Editing a minibinder against an oyster MIF-like protein

The target was mif-2, a MIF-like protein from the oyster family Ostreidae. Its sequence, possibly a single domain, was: MPMVFVYTNLKDEMVAADFEVRTSRCISEVLNKPKEKITILLNTGSRLCRNEDPSPCVLVQIHSIGVFDADRNPGYTGKFLEFFSNTLNIPKSRVSLMYQPIEAFMIGAV

The starting binder was a miniprotein of 65 residues: MSPREELAVLRMRIREAERIVRGEAGTIDDPAIRARARRQTRALRRLYREAVREARRRGVDPRPQ

The predicted pose of the binder on its target:
């Protein structure tokens, strides 16, 4: 059950109306997880600054069971950087990804 | 970002939102998403008008290239 938190200093009007659904599809394809088990939280308008620079950027925290390790993560990174950069129209250097491996016991869903 | 780049981004976002409103192929067919896209189009057009005024104040041609 992937849980994905997206934080951006972009205003809500600058983010596609279907962003959460498009992101869910991307997560499903990249991690090979069923899209009906994916939760996306989009938080626009955050006070977010990267490298002392408050220009547009995004922080993405991706929690998932059994898909993250040092060998596989670099392959995901290229695909996610491409997706978030294109979808949000920000440079890939302004996309921050954080992978959080989790266990089934940490999820309080049925 | 230059004034011309900002205008290009706003035009792109307006086109994307309008595609969703029209229900074009490849968009999500969901009434709530279409309603959000309609509100978004109105907000983006306001921002675009202000960006055009600002470009003109700075002597930058706001027209698409």
């Amino acid at each position: 059950m992937p849980m994905v938190f997206v934080y951006t200093n972009l205003k809500d009007e600058m983010v596609a109306a279907d962003f959460e659904v498009r992101t869910s599809r991307c997560i499903s394809e990249v991690l090979n997880k069923p899209k009906e088990k994916i939760t996306i939280l989009l938080n626009t308008g955050s006070r977010l600054c990267r490298n002392e620079d408050p220009s547009p950027c995004v922080l993405v925290q991706i929690h998932s069971i059994g898909v993250f390790d040092a060998d596989r993560n670099p392959g995901y990174t290229g695909k996610f950087l491409e997706f978030f950069s294109n979808t949000l129209n920000i440079p890939k250097s302004r996309v921050s990804l954080m992978y959080q491996p989790i266990e089934a016991f940490m999820i309080g869903a049925v | 970002m230059s004034p011309r780049e900002e205008l290009a981004v706003l035009r792109m976002r307006i086109r994307e939102a309008e595609r969703i409103v029209r229900g074009e192929a490849g968009t999500i067919d969901d009434p709530a998403i279409r309603a959000r896209a309609r509100r978004q189009t109105r907000a983006l057009r306001r921002l675009y008008r202000e960006a055009v005024r600002e470009a003109r104040r700075r002597g930058v041609d706001p027209r698409p290239q």

The site lay mainly along target residues K11 to R22, a run of loop and helix, together with T87, L88 and N89. The binder faced it with two helices and the loop between them. Every structure and outcome here was an in silico prediction, and nothing was measured. Edited residues always belong to the binder, and the residues they touch belong to the target.

We began with I28Q+Q40Y+L47R. Loop residue I28 had rested on target D18 and V21. In the second helix, Q40 had hydrogen-bonded to the backbone of E13 and V15, and L47 had leaned on E13. The prediction classed this mutant as strongly affinity-reducing. No reliable pose emerged; trading two hydrophobic contacts for polar ones may have contributed.

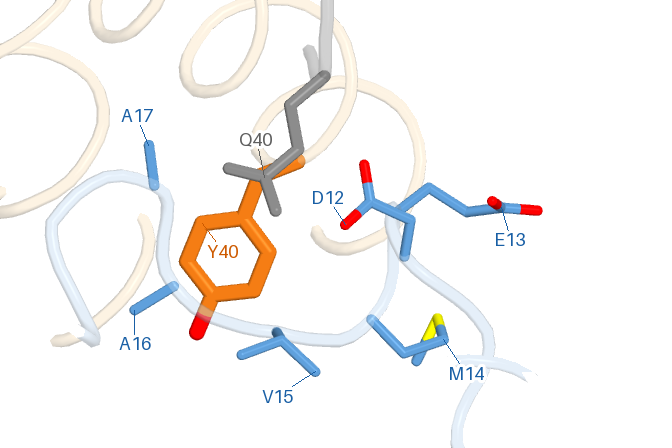
Q40Y near target D12 to A17, with the old side chain gray, the new one orange and target residues blue. The close-ups each come from a single predicted structure, whose polar contacts are dashed; the text follows the consensus of the predictions, so the two can differ.

Next came I28P alone, at that loop contact with D18 and V21. This form was predicted to perform better than the start, and became the best design so far. Proline kept both contacts, and binder I20 now reached target A17. Its ring probably steadied the loop while still offering a nonpolar surface.

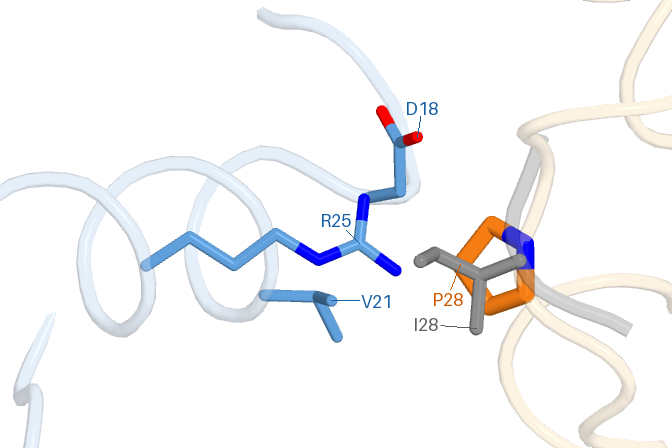
I28P beside target D18, V21 and R25.

G26Q changed a loop glycine that had only grazed target R25. It made for a worse binder in the model and was dropped. The glutamine's backbone bonded to R25 and binder T27 gained contacts, but P28 lost D18 and I20 lost A17. Glycine may have allowed a loop shape that seated those residues better.

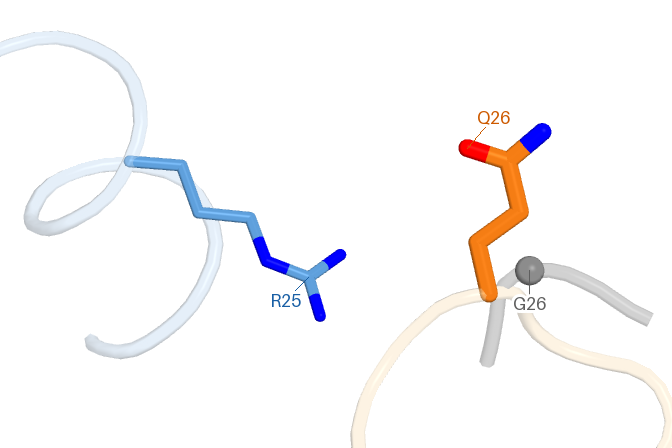
G26Q beside target R25.

Then came R13K+R36Q+A37I. From the first helix, R13 had bonded to the backbone of target M14 and L88. R36 had formed salt bridges with D12 and E20, and A37 had brushed A17. The computed annotation was strongly affinity-reducing, with no dependable pose. Lysine keeps the charge but lacks arginine's broad array of hydrogen-bond donors, which was one possible cause.

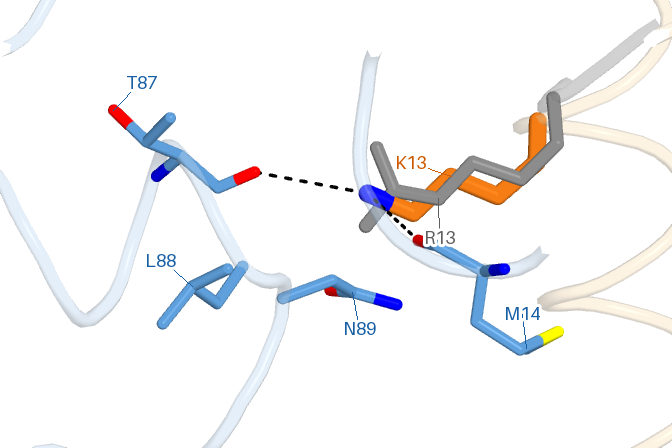
R13K near target M14, T87, L88 and N89.

In A17L+I33L+L44M, binder A17 had had no steady contact, I33 had sat on target A17 and D18, and L44 on E13. The model suggested much lower affinity and could not place the binder confidently. All three stayed hydrophobic, so shape was a likelier problem than polarity.

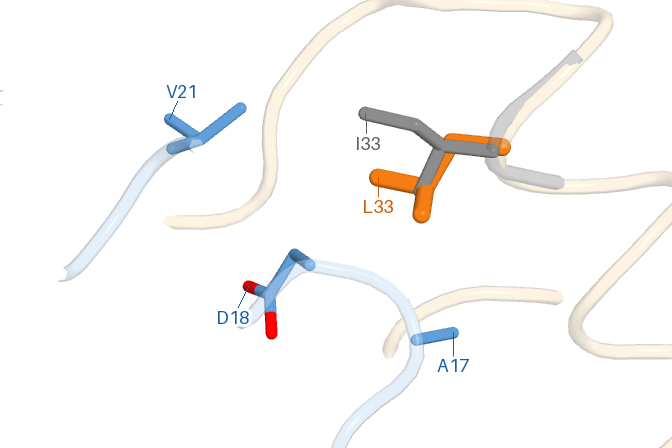
I33L laid onto the earlier pose, near target A17, D18 and V21.

I20S+P28I+I33L changed three residues that had gathered around target D18, with I20 and I33 also touching A17. In predicted binding, it was a step backward. Serine made no lasting contact and leucine kept only D18, although I28 touched both A17 and D18. The nonpolar cover had probably thinned, and the earlier gain from proline had been undone.

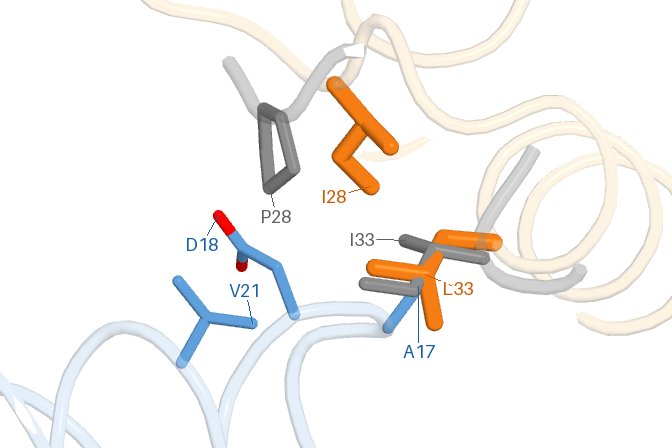
I33L and P28I near target A17, D18 and V21.

Now consider E6L+V9I+Q40N. E6 had stood clear of the target, V9 had skimmed M14 and N89, and Q40 had held its backbone bonds to E13 and V15. The mutant was classed as enhancing predicted affinity, and all three edits were carried forward. The shorter N40 gave up those bonds but stayed against E13, where binder A43 joined it. L6 and I9 added no firm contact, so the contacts did not explain the gain.

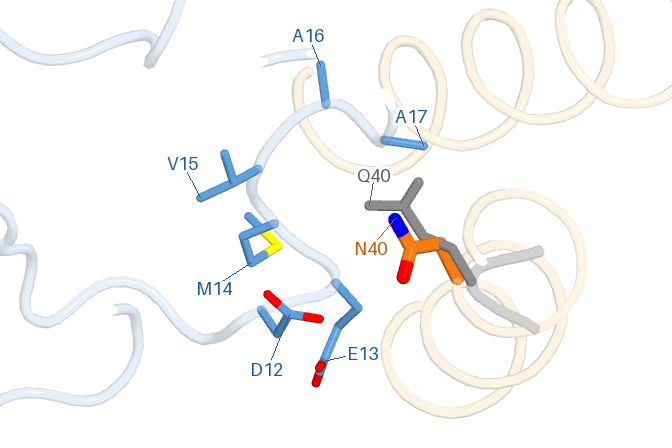
Q40N alongside target D12 to A17.

For R13V+I33M, the arginine had been bonding to target N89 and the backbone of M14 and T87, while I33 covered A17 and D18. This form was expected to perform far worse than the best design so far. Valine merely lay against M14, and methionine shifted to D18 and V21. Losing the arginine's hydrogen bonds was the likeliest cause, since valine's side chain can make none.

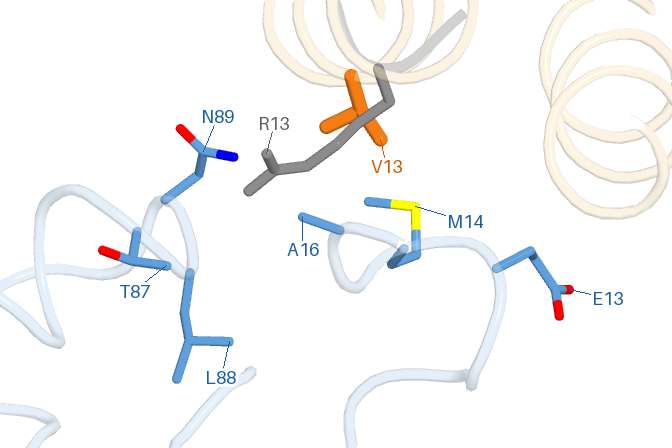
R13V near target M14, T87, L88 and N89.

E16D+P28F+A37D altered a salt bridge from E16 to target R22, the proline on D18, and the alanine beside A17. It made for a much worse predicted binder, without a trustworthy pose. The shorter aspartate might have struggled to reach R22, and D37 would have put negative charge near target D18.

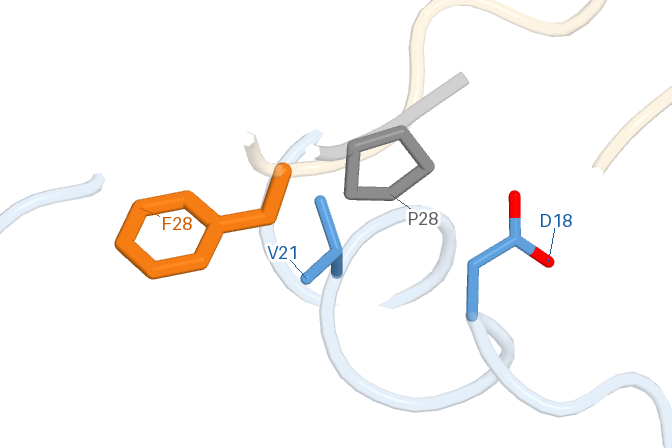
P28F beside target D18 and V21.

In S2T+I9V+N40K, S2 had been free of the target, I9 had grazed M14 and N89, and N40 had touched E13. The predicted annotation was roughly affinity-neutral, and the edits were not kept. K40 formed a salt bridge with D12 and bonded to the target backbone, and V9 met M14. But binder I33 lost A17 and A43 lost E13, so gains and losses may have cancelled.

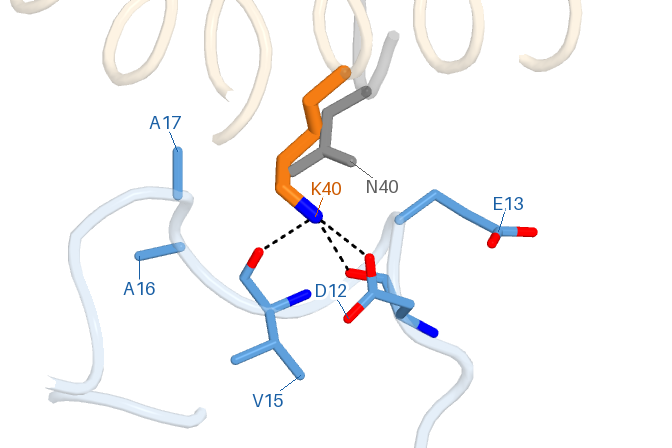
N40K near target D12, E13, V15 and A17.

R13D+R36L+L47Y replaced the arginine bonded to target M14, T87 and N89, the arginine engaging A17 and E20, and the leucine on E13. The model left affinity far lower than before and found no convincing pose. Aspartate cannot donate hydrogen bonds as arginine does, and leucine cannot form a salt bridge, so either loss could have mattered.

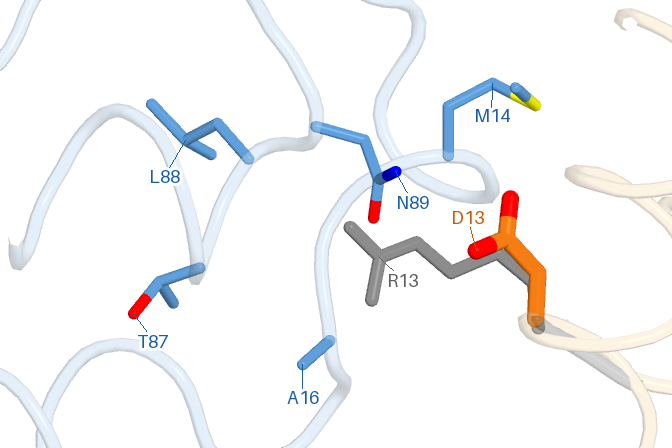
R13D laid onto the earlier pose, near target M14, T87, L88 and N89.

With E16Q+I33L+N40Q, the old residues had paired with target R22, covered A17 and D18, and touched E13, respectively. For predicted binding, this was a large step backward. Q40 bonded to the backbone of D12, V15 and A17, yet Q16 lost R22 and L33 lost A17. The added hydrogen bonds apparently could not make up for the missing salt bridge and packing.

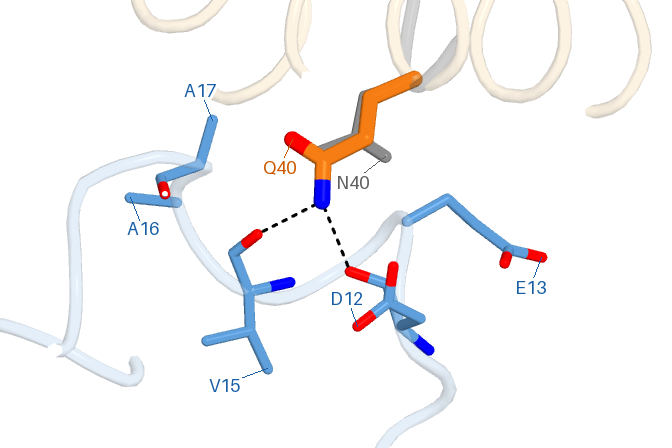
N40Q near target D12, E13, V15 and A17.

L10A+E18R changed two positions in the first helix. L10 had lain against target M14, and E18 had made no steady contact. The mutant's computed classification was affinity-enhancing, and it became the best design so far. Neither new residue held a target contact, but binder L6, I9 and R13 all closed onto M14, while L47 left E13. The smaller alanine may have made room, though the charge change at 18 could also have helped.

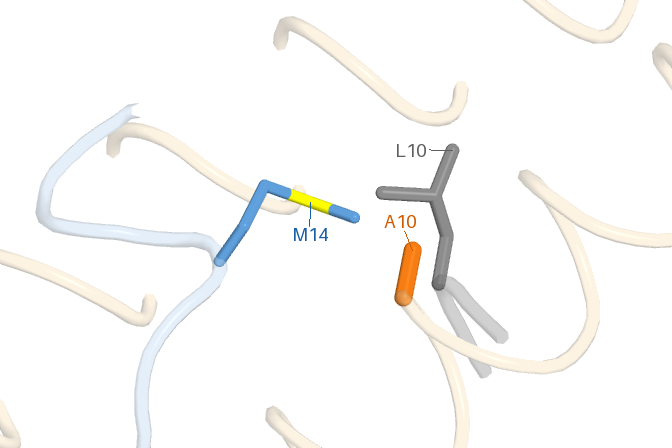
L10A beside target M14.

R13Q+E16M+N40F edited the arginine bonded to target M14, T87 and N89, the glutamate paired with R22, and the asparagine on E13. This form performed far worse in the prediction, with no credible pose. Removing the salt bridge and the long arginine together plausibly left the first helix poorly anchored.

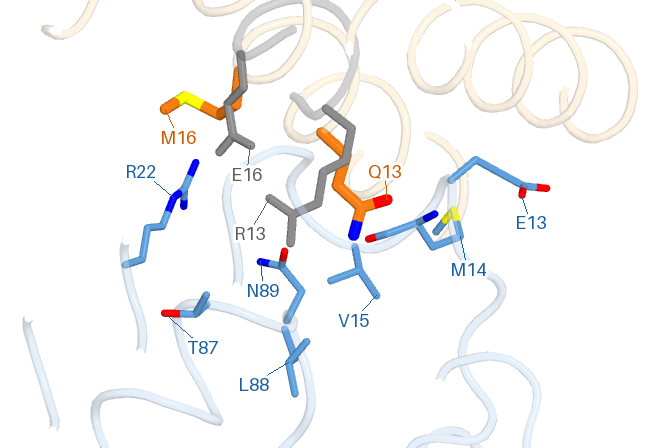
R13Q and E16M laid onto the earlier pose, near target M14, R22, T87 and N89.

In E5Q+T41I+A43K, only A43 had been in steady contact, with target E13. The set made for a better predicted binder and was carried forward. K43 still rested on E13, while Q5 and I41 stayed off the target. A more positive binder might suit this acidic patch, but no new salt bridge appeared, and the contacts left the gain unexplained.

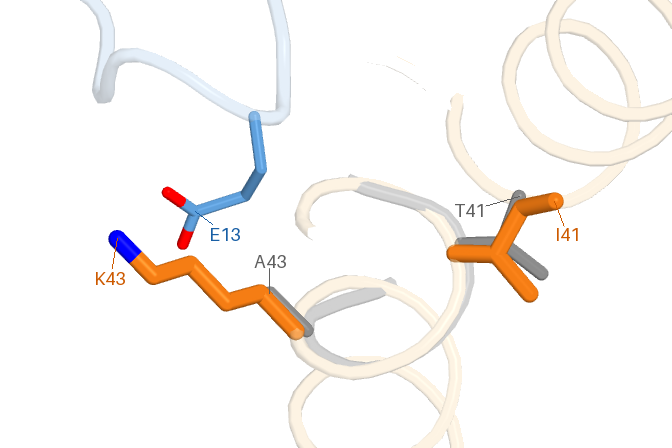
A43K and T41I with target E13.

A37N+K43S+L47F ran along the second helix, where A37 had brushed target A17, K43 had touched E13, and L47 now lay on M14. Its annotation was a sharp reduction in predicted affinity, and the pose was uncertain. Larger side chains at 37 and 47 may have crowded the interface, while serine offered E13 less than lysine had.

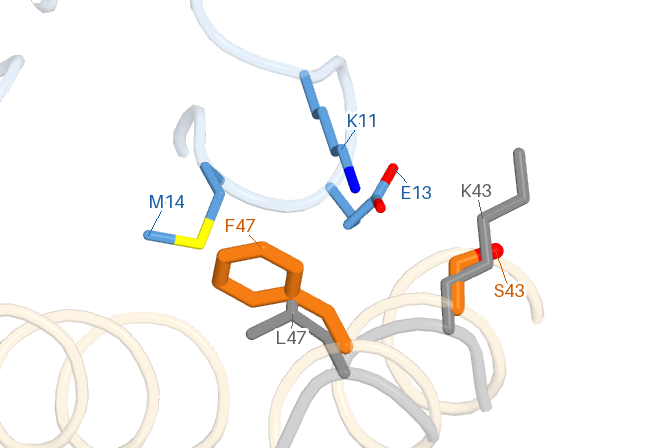
L47F and K43S laid onto the earlier pose, near target K11, E13 and M14.

L6M+A37Y+N40Y replaced the leucine on target M14 and the small residues beside A17 and E13. The model suggested much lower affinity. Yet Y37 hydrogen-bonded to A17, D18 and R22, and Y40 to the backbone of E13 and V15. Meanwhile M6 scarcely reached M14, and binder R13 lost its packing on M14 and A16. The bulky rings may have won their contacts by displacing the first helix.

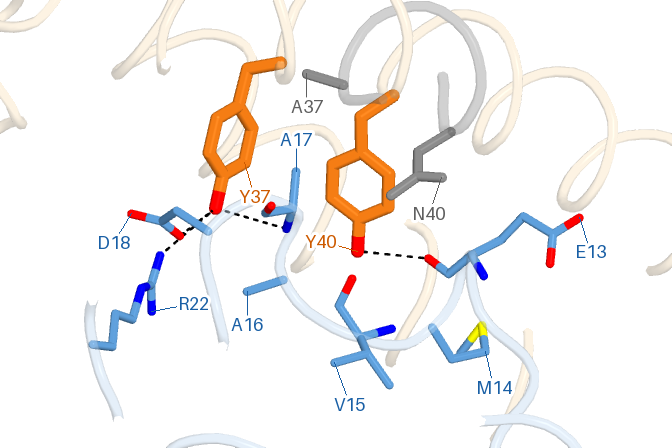
N40Y and A37Y along target E13 to D18 and R22.

In L6W+E16A+R36F, L6 had touched target M14, E16 had paired with R22, and R36 had lain on A17. Predicted binding took a large step backward, and no pose could be trusted. Alanine could not keep the salt bridge, and the two aromatic rings may have fitted poorly.

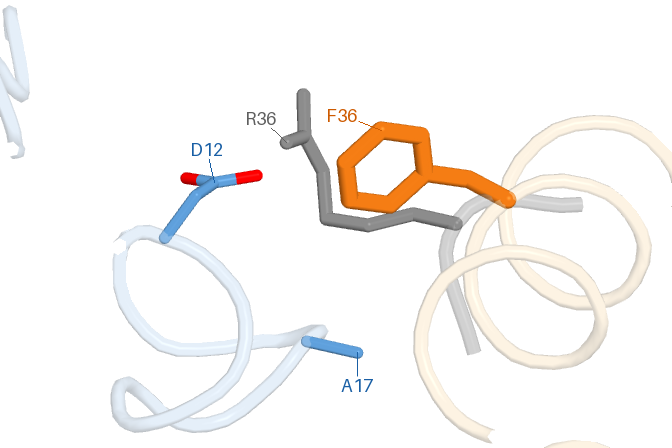
R36F laid onto the earlier pose, near target D12 and A17.

The overall best design therefore carried E5Q+E6L+V9I+L10A+E18R+I28P+Q40N+T41I+A43K. It had a confidently modelled interface and was predicted to bind far better than the start. Its sequence was: MSPRQLLAIARMRIREARRIVRGEAGTPDDPAIRARARRNIRKLRRLYREAVREARRRGVDPRPQ

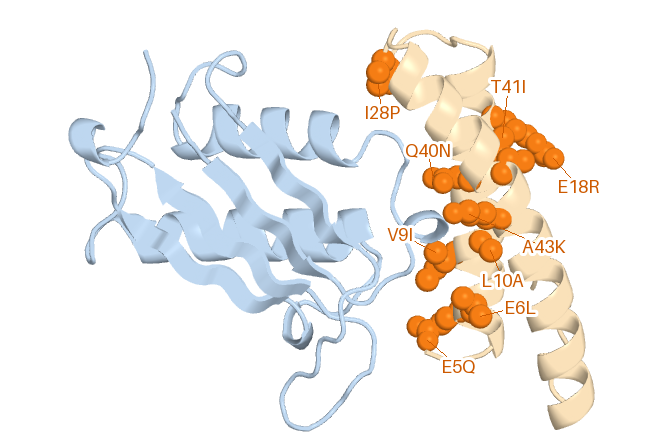
The final complex, with the target pale blue, the binder pale orange and side chains that differ from the start as orange spheres.

So what did this target want? The predictions favored arginine at binder position 13, bonding to target N89 and the backbone of M14 and T87, and glutamate at 16, paired with target R22. Every variant that replaced either fared far worse, as did those replacing R36, though always in company with other edits.

They also favored aliphatic side chains around target M14, from binder L6, I9 and L47, with a small alanine at 10. The surface at target A17 and D18 suited binder I20, I33 and P28, the proline being the only gain traced to a single edit. Binder N40, K43 and L44 covered target E13.

The predictions argued against replacing G26, enlarging A37, or exchanging I33 for leucine or methionine. Every set that introduced an aromatic ring also fared far worse, although none tested a ring alone. Above all, they favored a close fit that preserved the existing anchors over extra hydrogen bonds made at those anchors' expense.